Nanobody interactions with a histidine kinase/HSP90-like ATPase domain

Target, a Eubacteriales protein containing this domain: MADFIKFTVTGKPEYIQVVRMGIATLAGNVGFDVEAVDDIKLAVDEACKAITCHGFNSWTNMYEVSCELQEDKMTIAVTDVGDGRSITKEYCPCKNCPQDGDLAMVVIKTLMDQVEIKAMYGEQKSIVMVKSK

Starting nanobody: QVQLQESGGGLVQAGGSLRLSCAASGRTSNLFLMGWFRQAPGKEREFVTAIILRSGTTNYADSVKGRFTISRDNAKNTAYLQMNSLKPEDTAVYYCAGVEYQSGGPPQSSTYWGQGTQVTVSS

The two are predicted to dock like this:
Amino acid sequence: MADFIKFTVTGKPEYIQVVRMGIATLAGNVGFDVEAVDDIKLAVDEACKAITCHGFNSWTNMYEVSCELQEDKMTIAVTDVGDGRSITKEYCPCKNCPQDGDLAMVVIKTLMDQVEIKAMYGEQKSIVMVKSK
Amino acid sequence: QVQLQESGGGLVQAGGSLRLSCAASGRTSNLFLMGWFRQAPGKEREFVTAIILRSGTTNYADSVKGRFTISRDNAKNTAYLQMNSLKPEDTAVYYCAGVEYQSGGPPQSSTYWGQGTQVTVSS
């Protein structure tokens, strides 16, 4: 059975740091080397910023970061699970974040082995990333 | 904190080649990725290619795979874009992008853009 850890996080930019360090700790425990852990940290950082629209505290009030830990790989999903308050979009510079071709998504796709943006309910999205040892 | 300067744009015939350079200056020690985007008149800026400076790992848009090659010279803090087999649809302003990573503290968007260089491919 794969190990599973989930963070539920208020959509404020300062809490991305907590997610980053928690994910880095999990990646180290799975046995990723220093370079891979750095890649994962940056990718998670960018994914959390993208899900909260570049770190603005207005796109969603809540997101989840789920981690599936396996002997040879780590799967991370960053998912908007807020109540869909579109009235906060006035602080977001783009309507369709995250989307393929954004610089943040380019960074994530360059660092991780597999990346997918999944449509969720309404305008909510999930960024799913996989890194293999 | 980081300044990016593109060079090498110009006019070229279809089928020809150009080489763009992007020199990074300032506090470049935390630069992690450099890349190129382009914007044709009336269109949105689109991704062309990127390279992870430390590892040399590259990513290419499908429209340029096999024709364009990104490389870097870490000693000069410079990324290069070799563009071969150019087509009129490659005509655009090409922007260099740089991404900075800092460990610790709240995450900040640390993306830097150059001023752009015009590439025009005539038929």

The site lay on target helices, with a hydrophobic patch (Leu42, Leu103, Val106, Val107, Leu111) and many charged residues, including Arg20, Asp38, Asp39 and Asp45. Numbering is sequential along each chain, not an antibody scheme. Swaps are always in the binder, and the partners they touch belong to the target. All structures, gains and losses here were computed, not measured.

1. N59Y+S103G+G104A+P107G. In CDR2, Asn59 hydrogen-bonded to target Thr110. In CDR3, Ser103 and Gly104 grazed Arg20, while Pro107 rested on Ile16 and Asp45. This form was predicted to grip far less tightly than the start. No reliable pose emerged, so the responsible swap could not be identified.

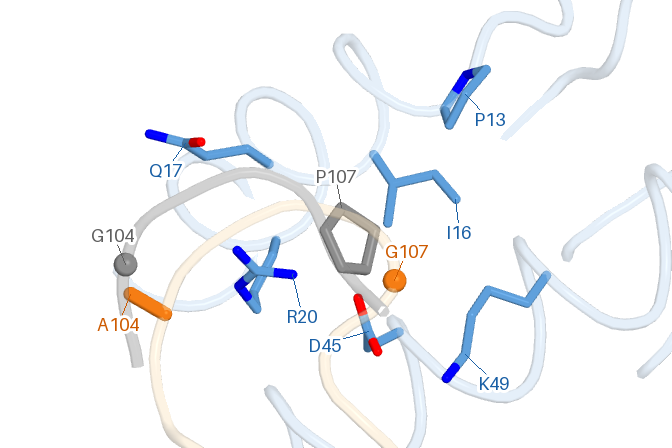
P107G and G104A near target Ile16, Arg20 and Asp45, with old side chains gray, new ones orange and target residues blue. Dashes in these pictures mark polar contacts in a single prediction; only those that persist from model to model count as bonds in the text.

2. F32L+S55G+S103V+G104S. Phe32 in CDR1 lay against target Leu42, Ser55 skimmed Glu35, and Ser103 and Gly104 grazed Arg20. These swaps presumably made the binder inferior to the start. Leu32 still met Leu42 and Val103's backbone bonded to Arg20, but Ser104 found no stable partner. Gly105 lost its backbone bond to Gln17, a possible cost.

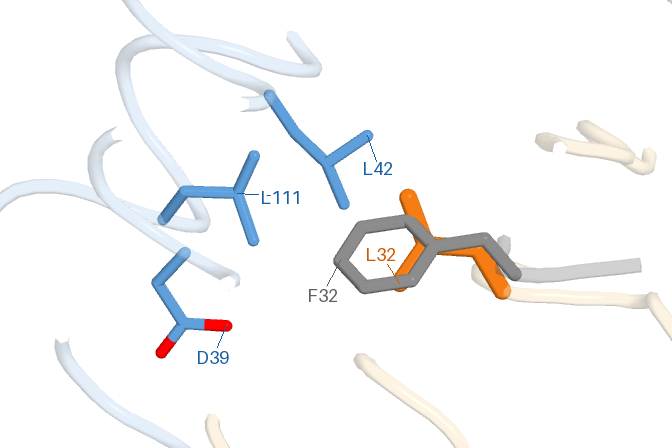
F32L near target Asp39, Leu42 and Leu111.

3. A50G+P107F. Ala50 in CDR2 brushed target Val106, and Pro107 rested on Ile16 and Asp45. The modelled interface was far worse than the starting one. Phe107 lay against Pro13 and Lys49 instead, and the binder shifted, losing the Asn59 bond to Thr110 and the Gly105 bond to Gln17. The phenyl ring may have been too bulky for proline's place.

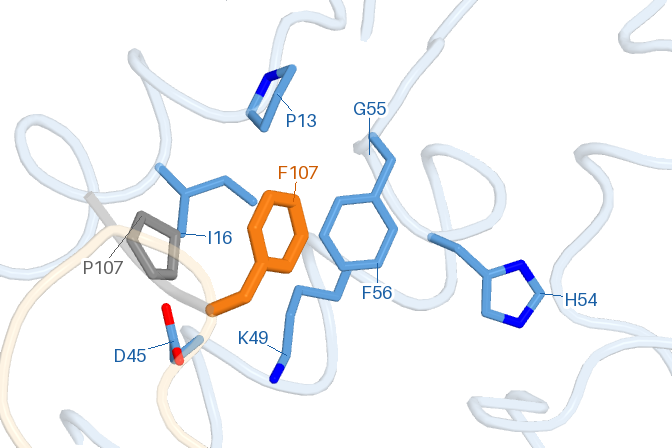
P107F near target Pro13, Ile16, Asp45 and Lys49.

4. L33Y+T57L+N59S+Y101K. Leu33 touched target Val107, Thr57 grazed Thr110, Asn59 bonded to it, and Tyr101 covered Leu42. This form was expected to hold the target far less tightly than the start. It had no dependable pose, leaving no contacts to explain why.

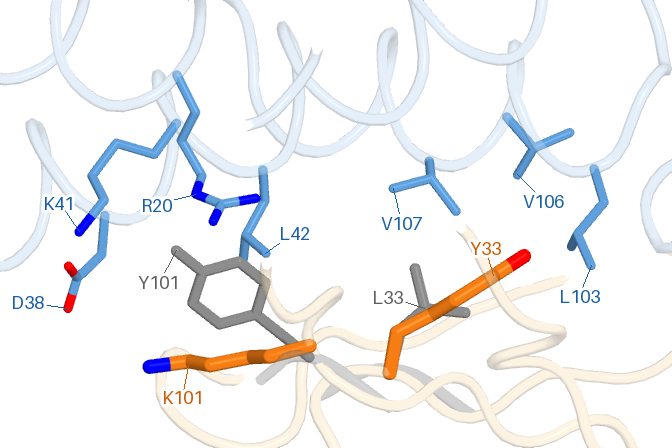
L33Y and Y101K near target Lys41, Leu42 and Val107.

5. L33I+Y101W. Leu33 in CDR1 and Tyr101 in CDR3 met the hydrophobic patch at target Val107 and Leu42. The pair presumably made a superior binder, and it became the best design so far. Ile33 moved to Leu111, while Trp101 spread across Asp38, Lys41 and Leu42 and hydrogen-bonded to Asp45. Binder Ser103 also gained bonds to Asp38 and Lys41. An indole offers both a broad face and an NH donor, which plausibly suited this mixed surface, though neither swap was tested alone.

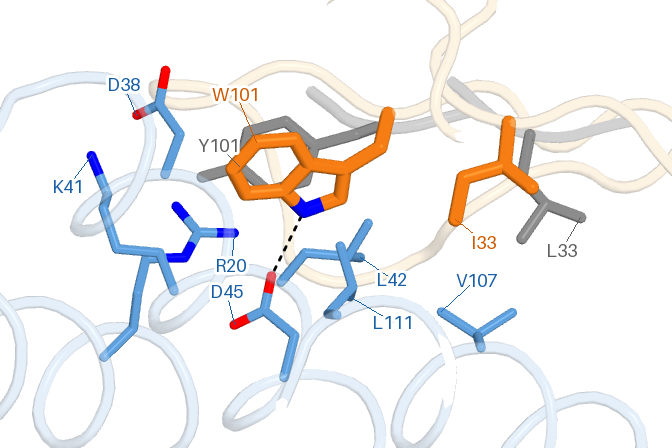
Y101W and L33I near target Lys41, Leu42, Asp45 and Leu111.

6. R54H. Arg54 in CDR2 leaned on target Glu35 and formed a salt bridge with Asp38. The predicted interface was better than that of mutant 5, and the swap was kept. His54 stayed against Glu35 and hydrogen-bonded to Asp39, while binder Phe32 gained Leu111. The compact ring may have fitted this acidic edge better than a long, flexible arginine, even without the salt bridge.

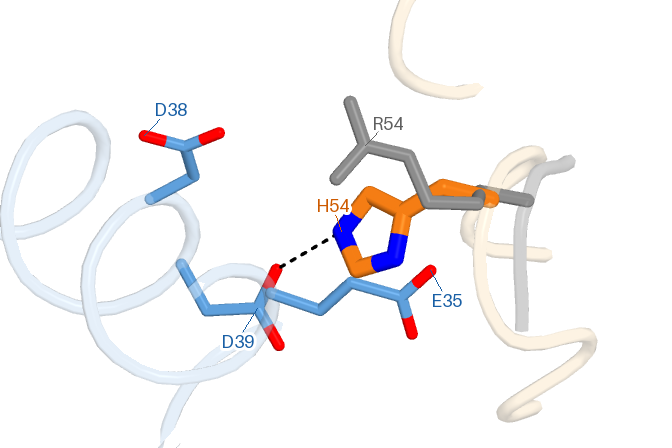
R54H near target Glu35, Asp38 and Asp39.

7. G105P. Gly105 in CDR3 bonded through its backbone to target Arg20. The proline form was predicted to grip far less tightly than mutant 6. Pro105 lost that bond and only grazed Gln17. Binder Phe32 and Ile33 both left Leu111, although Ile33 and Val99 gained Val107. With these neighbours, stiffening the loop may have disturbed the wider fit.

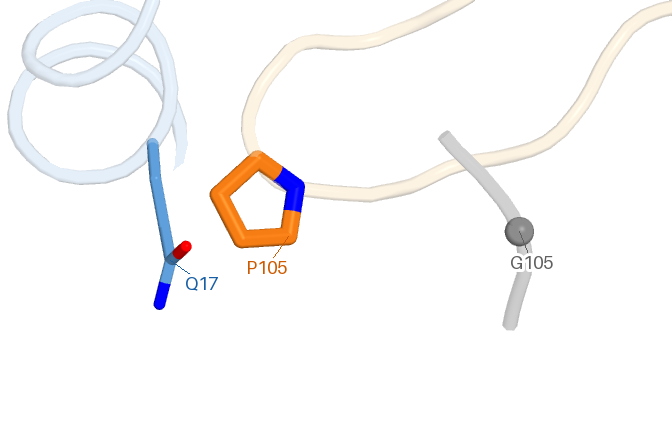
G105P near target Gln17, with the old binder laid onto the new pose.

8. F32Y+S103P+G105P+S109T. Phe32 touched target Asp38, Leu42 and Leu111. Ser103 bonded to Arg20, Asp38 and Lys41, Gly105 to Arg20, and Ser109 to Glu46 and Lys49. The set presumably made the binder superior to mutant 6, and all four swaps were carried forward. Tyr32 kept its packing and bonded to both the side chain and backbone of Asp39. Pro103 lay on Arg20 and Pro105 on Glu14 and Gln17, while Gly104's backbone now bonded to Arg20. Thr109 kept serine's bonds and added packing on Glu46. G105P had failed alone, so its effect apparently depended on its companions.

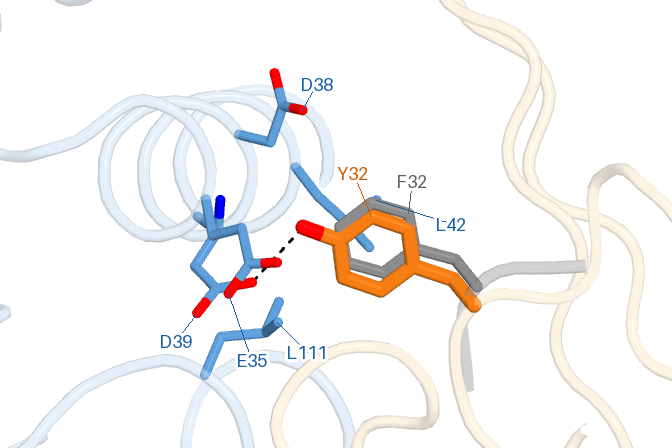
F32Y near target Asp38, Asp39, Leu42 and Leu111.

9. V99T. Val99 in CDR3 sat against target Val107. The computed interface was far worse than that of mutant 8. Thr99 only brushed Glu46, Leu103 and Val107, and the binder shifted, taking Pro103 off Arg20 and Pro107 off Ile16. Threonine resembles valine in shape, so the likely cost was a hydroxyl facing a hydrophobic patch.

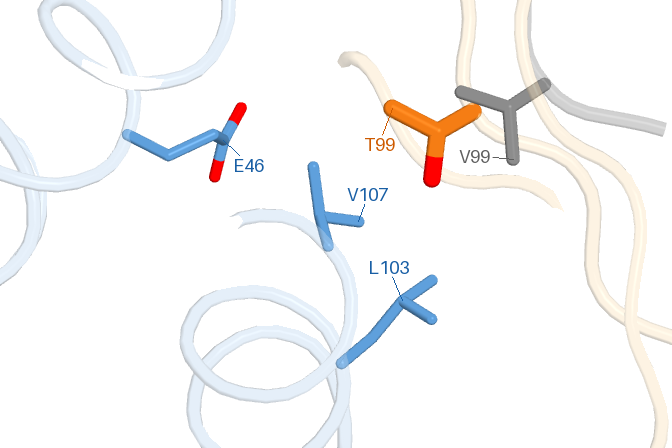
V99T near target Glu46, Leu103 and Val107.

10. Y32N+P103E. Tyr32 bonded to target Asp39 and touched Asp38, Leu42 and Leu111, while Pro103 lay on Arg20. This form was expected to grip far less tightly than mutant 8. Glu103 gained a salt bridge with Lys41, but Asn32 scarcely reached Leu42, the pose moved, and binder His54 lost Glu35 and Asp39. The new charge pair probably could not compensate for the missing aromatic ring.

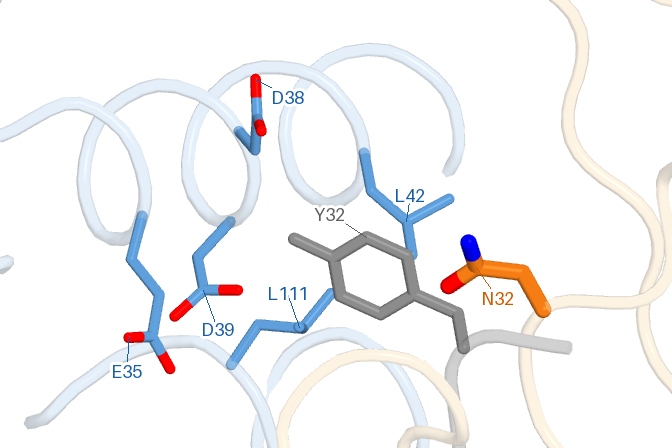
Y32N near target Asp38, Asp39, Leu42 and Leu111.

11. N59Y+V99I+P103L+G104K. Asn59 bonded to target Thr110, Val99 met Val107, and Pro103 and Gly104 engaged Arg20. These swaps presumably left the binder far inferior to mutant 8. Tyr59 touched Lys109 and Thr110, Ile99 added Leu103, and Leu103 of the binder kept Arg20, but Lys104 had no lasting contact. Losing the hydrogen bonds at binder positions 59 and 104 may have outweighed the extra packing.

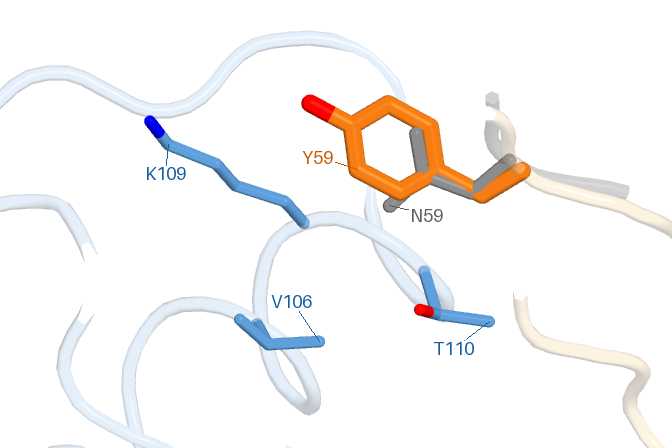
N59Y near target Val106, Lys109 and Thr110.

12. H54R+W101Y+P103F+P105R. His54 bonded to target Asp39, and Trp101 covered Lys41 and Leu42 and bonded to Asp45. Pro103 lay on Arg20, and Pro105 on Glu14 and Gln17. The modelled interface fell far below that of mutant 8. Yet Arg54 formed salt bridges with Glu35 and Asp38, Tyr101 kept the Asp45 bond, Phe103 reached Lys41 and Leu42, and Arg105 bonded to Gln17. These contacts did not explain the drop, though removing two prolines may have loosened CDR3.

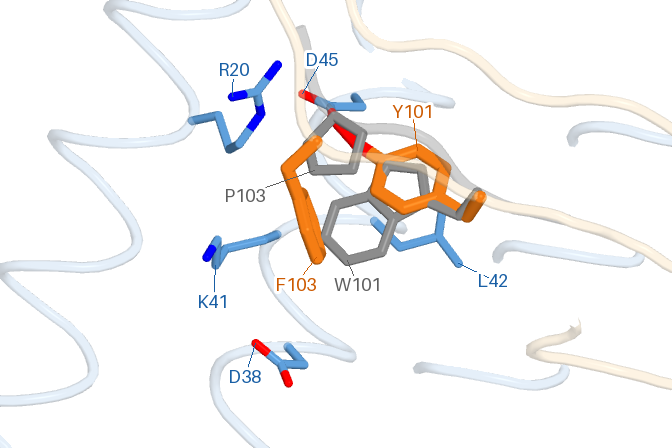
W101Y and P103F near target Arg20, Lys41, Leu42 and Asp45.

13. I52H+N59I+P105R+P107Y. Ile52 in CDR2 touched target Thr110 and Leu111, and Asn59 bonded to Thr110. Pro105 met Glu14 and Gln17, and Pro107 met Ile16, Asp45 and Lys49. This form was predicted to hold far less tightly than mutant 8. His52 bonded to Asp39, but His54 no longer did. Ile59 left Thr110 for Lys109, and Arg105 only skimmed Arg20. Like Phe107 earlier, Tyr107 lay on Pro13 and Lys49, again suggesting that a large ring could not take proline's place.

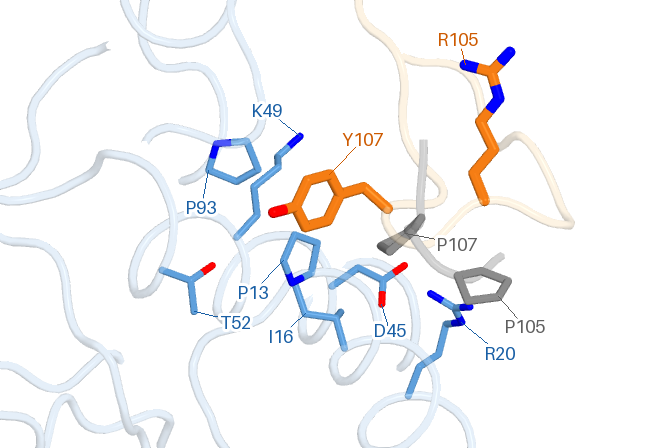
P107Y and P105R near target Pro13, Ile16, Arg20 and Lys49.

14. A50S+G104V. Ala50 grazed target Thr110, and Gly104's backbone bonded to Arg20. The pair presumably made the binder far inferior to mutant 8. Ser50 bonded to Thr110, but Asn59 lost that residue entirely. Val104 merely brushed Gln17 and Arg20, and binder Gln102 took over the Arg20 bond. Valine may have resisted a backbone shape open to glycine.

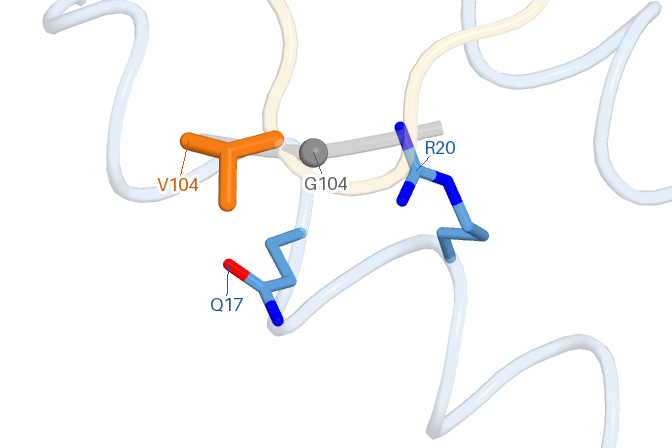
G104V near target Gln17 and Arg20.

15. I52L+T57V+V99G+G104A. Ile52 touched target Thr110 and Leu111, Thr57 grazed Thr110, Val99 met Val107, and Gly104 bonded to Arg20. The predicted interface was worse than that of mutant 8. Leu52, Val57 and Ala104 preserved those contacts, but Gly99 only brushed Leu103. Binder Tyr32 and Ile33 gained Val107, perhaps filling the space valine had left, and Tyr32 lost its bonds to Asp39.

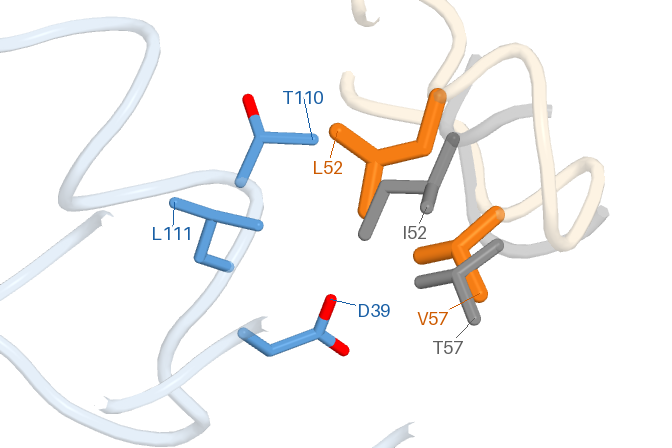
I52L and T57V near target Asp39, Thr110 and Leu111.

16. I33H+H54R. Ile33 rested on target Leu111, while His54 touched Glu35 and bonded to Asp39. This form was expected to grip far less tightly than mutant 8. His33 moved to Val107, and Arg54 exchanged the Asp39 bond for a salt bridge with Asp38. This undid the swap of mutant 6 and put a polar ring on the hydrophobic patch, and both may have contributed.

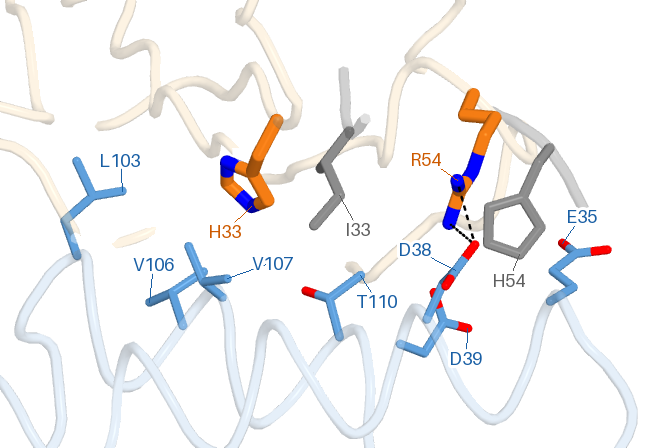
I33H and H54R near target Asp38, Asp39 and Val107.

The best design overall was mutant 8, carrying F32Y+L33I+R54H+Y101W+S103P+G105P+S109T. It was predicted to bind far better than the start, with a confidently modelled interface.

Final sequence: QVQLQESGGGLVQAGGSLRLSCAASGRTSNLYIMGWFRQAPGKEREFVTAIILHSGTTNYADSVKGRFTISRDNAKNTAYLQMNSLKPEDTAVYYCAGVEWQPGPPPQTSTYWGQGTQVTVSS

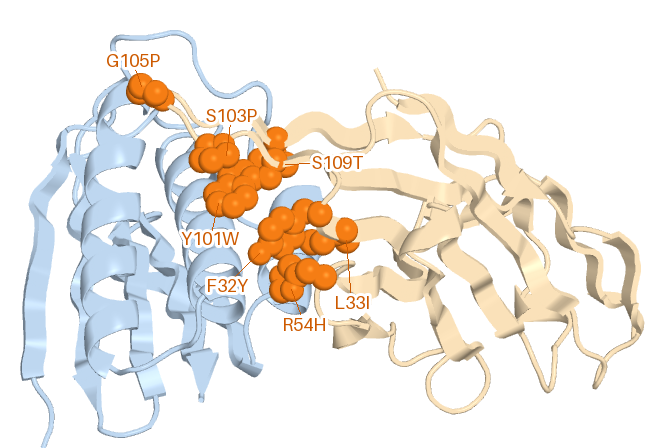
The final complex, with the target pale blue, the binder pale orange and side chains that differ from the start as orange spheres.

Against the target's hydrophobic patch, the predictions favored nonpolar binder residues: Ile33 and Ile52 on Leu111, Val99 on Val107, and framework Phe37 and Phe47 on Leu103 and Val106. At the acidic rim they favored rings that can hydrogen-bond, with Tyr32 and His54 at target Asp39 and Trp101 at Asp45. Binder Asn59 supplied a bond to Thr110, and Thr109 bonds to Glu46 and Lys49. Along the target stretch from Pro13 to Arg20, they favored prolines at binder positions 103 and 105 to 107, with Gly104's backbone bonding to Arg20.

Single swaps argued against threonine at 99, arginine at 54, and proline at 105 without its accompanying changes. Less directly, combined swaps argued against losing the aromatic ring at 32, placing polar rings at 33, and replacing Asn59, Gly104 or Pro107. Added salt bridges did not by themselves signal better predicted binding.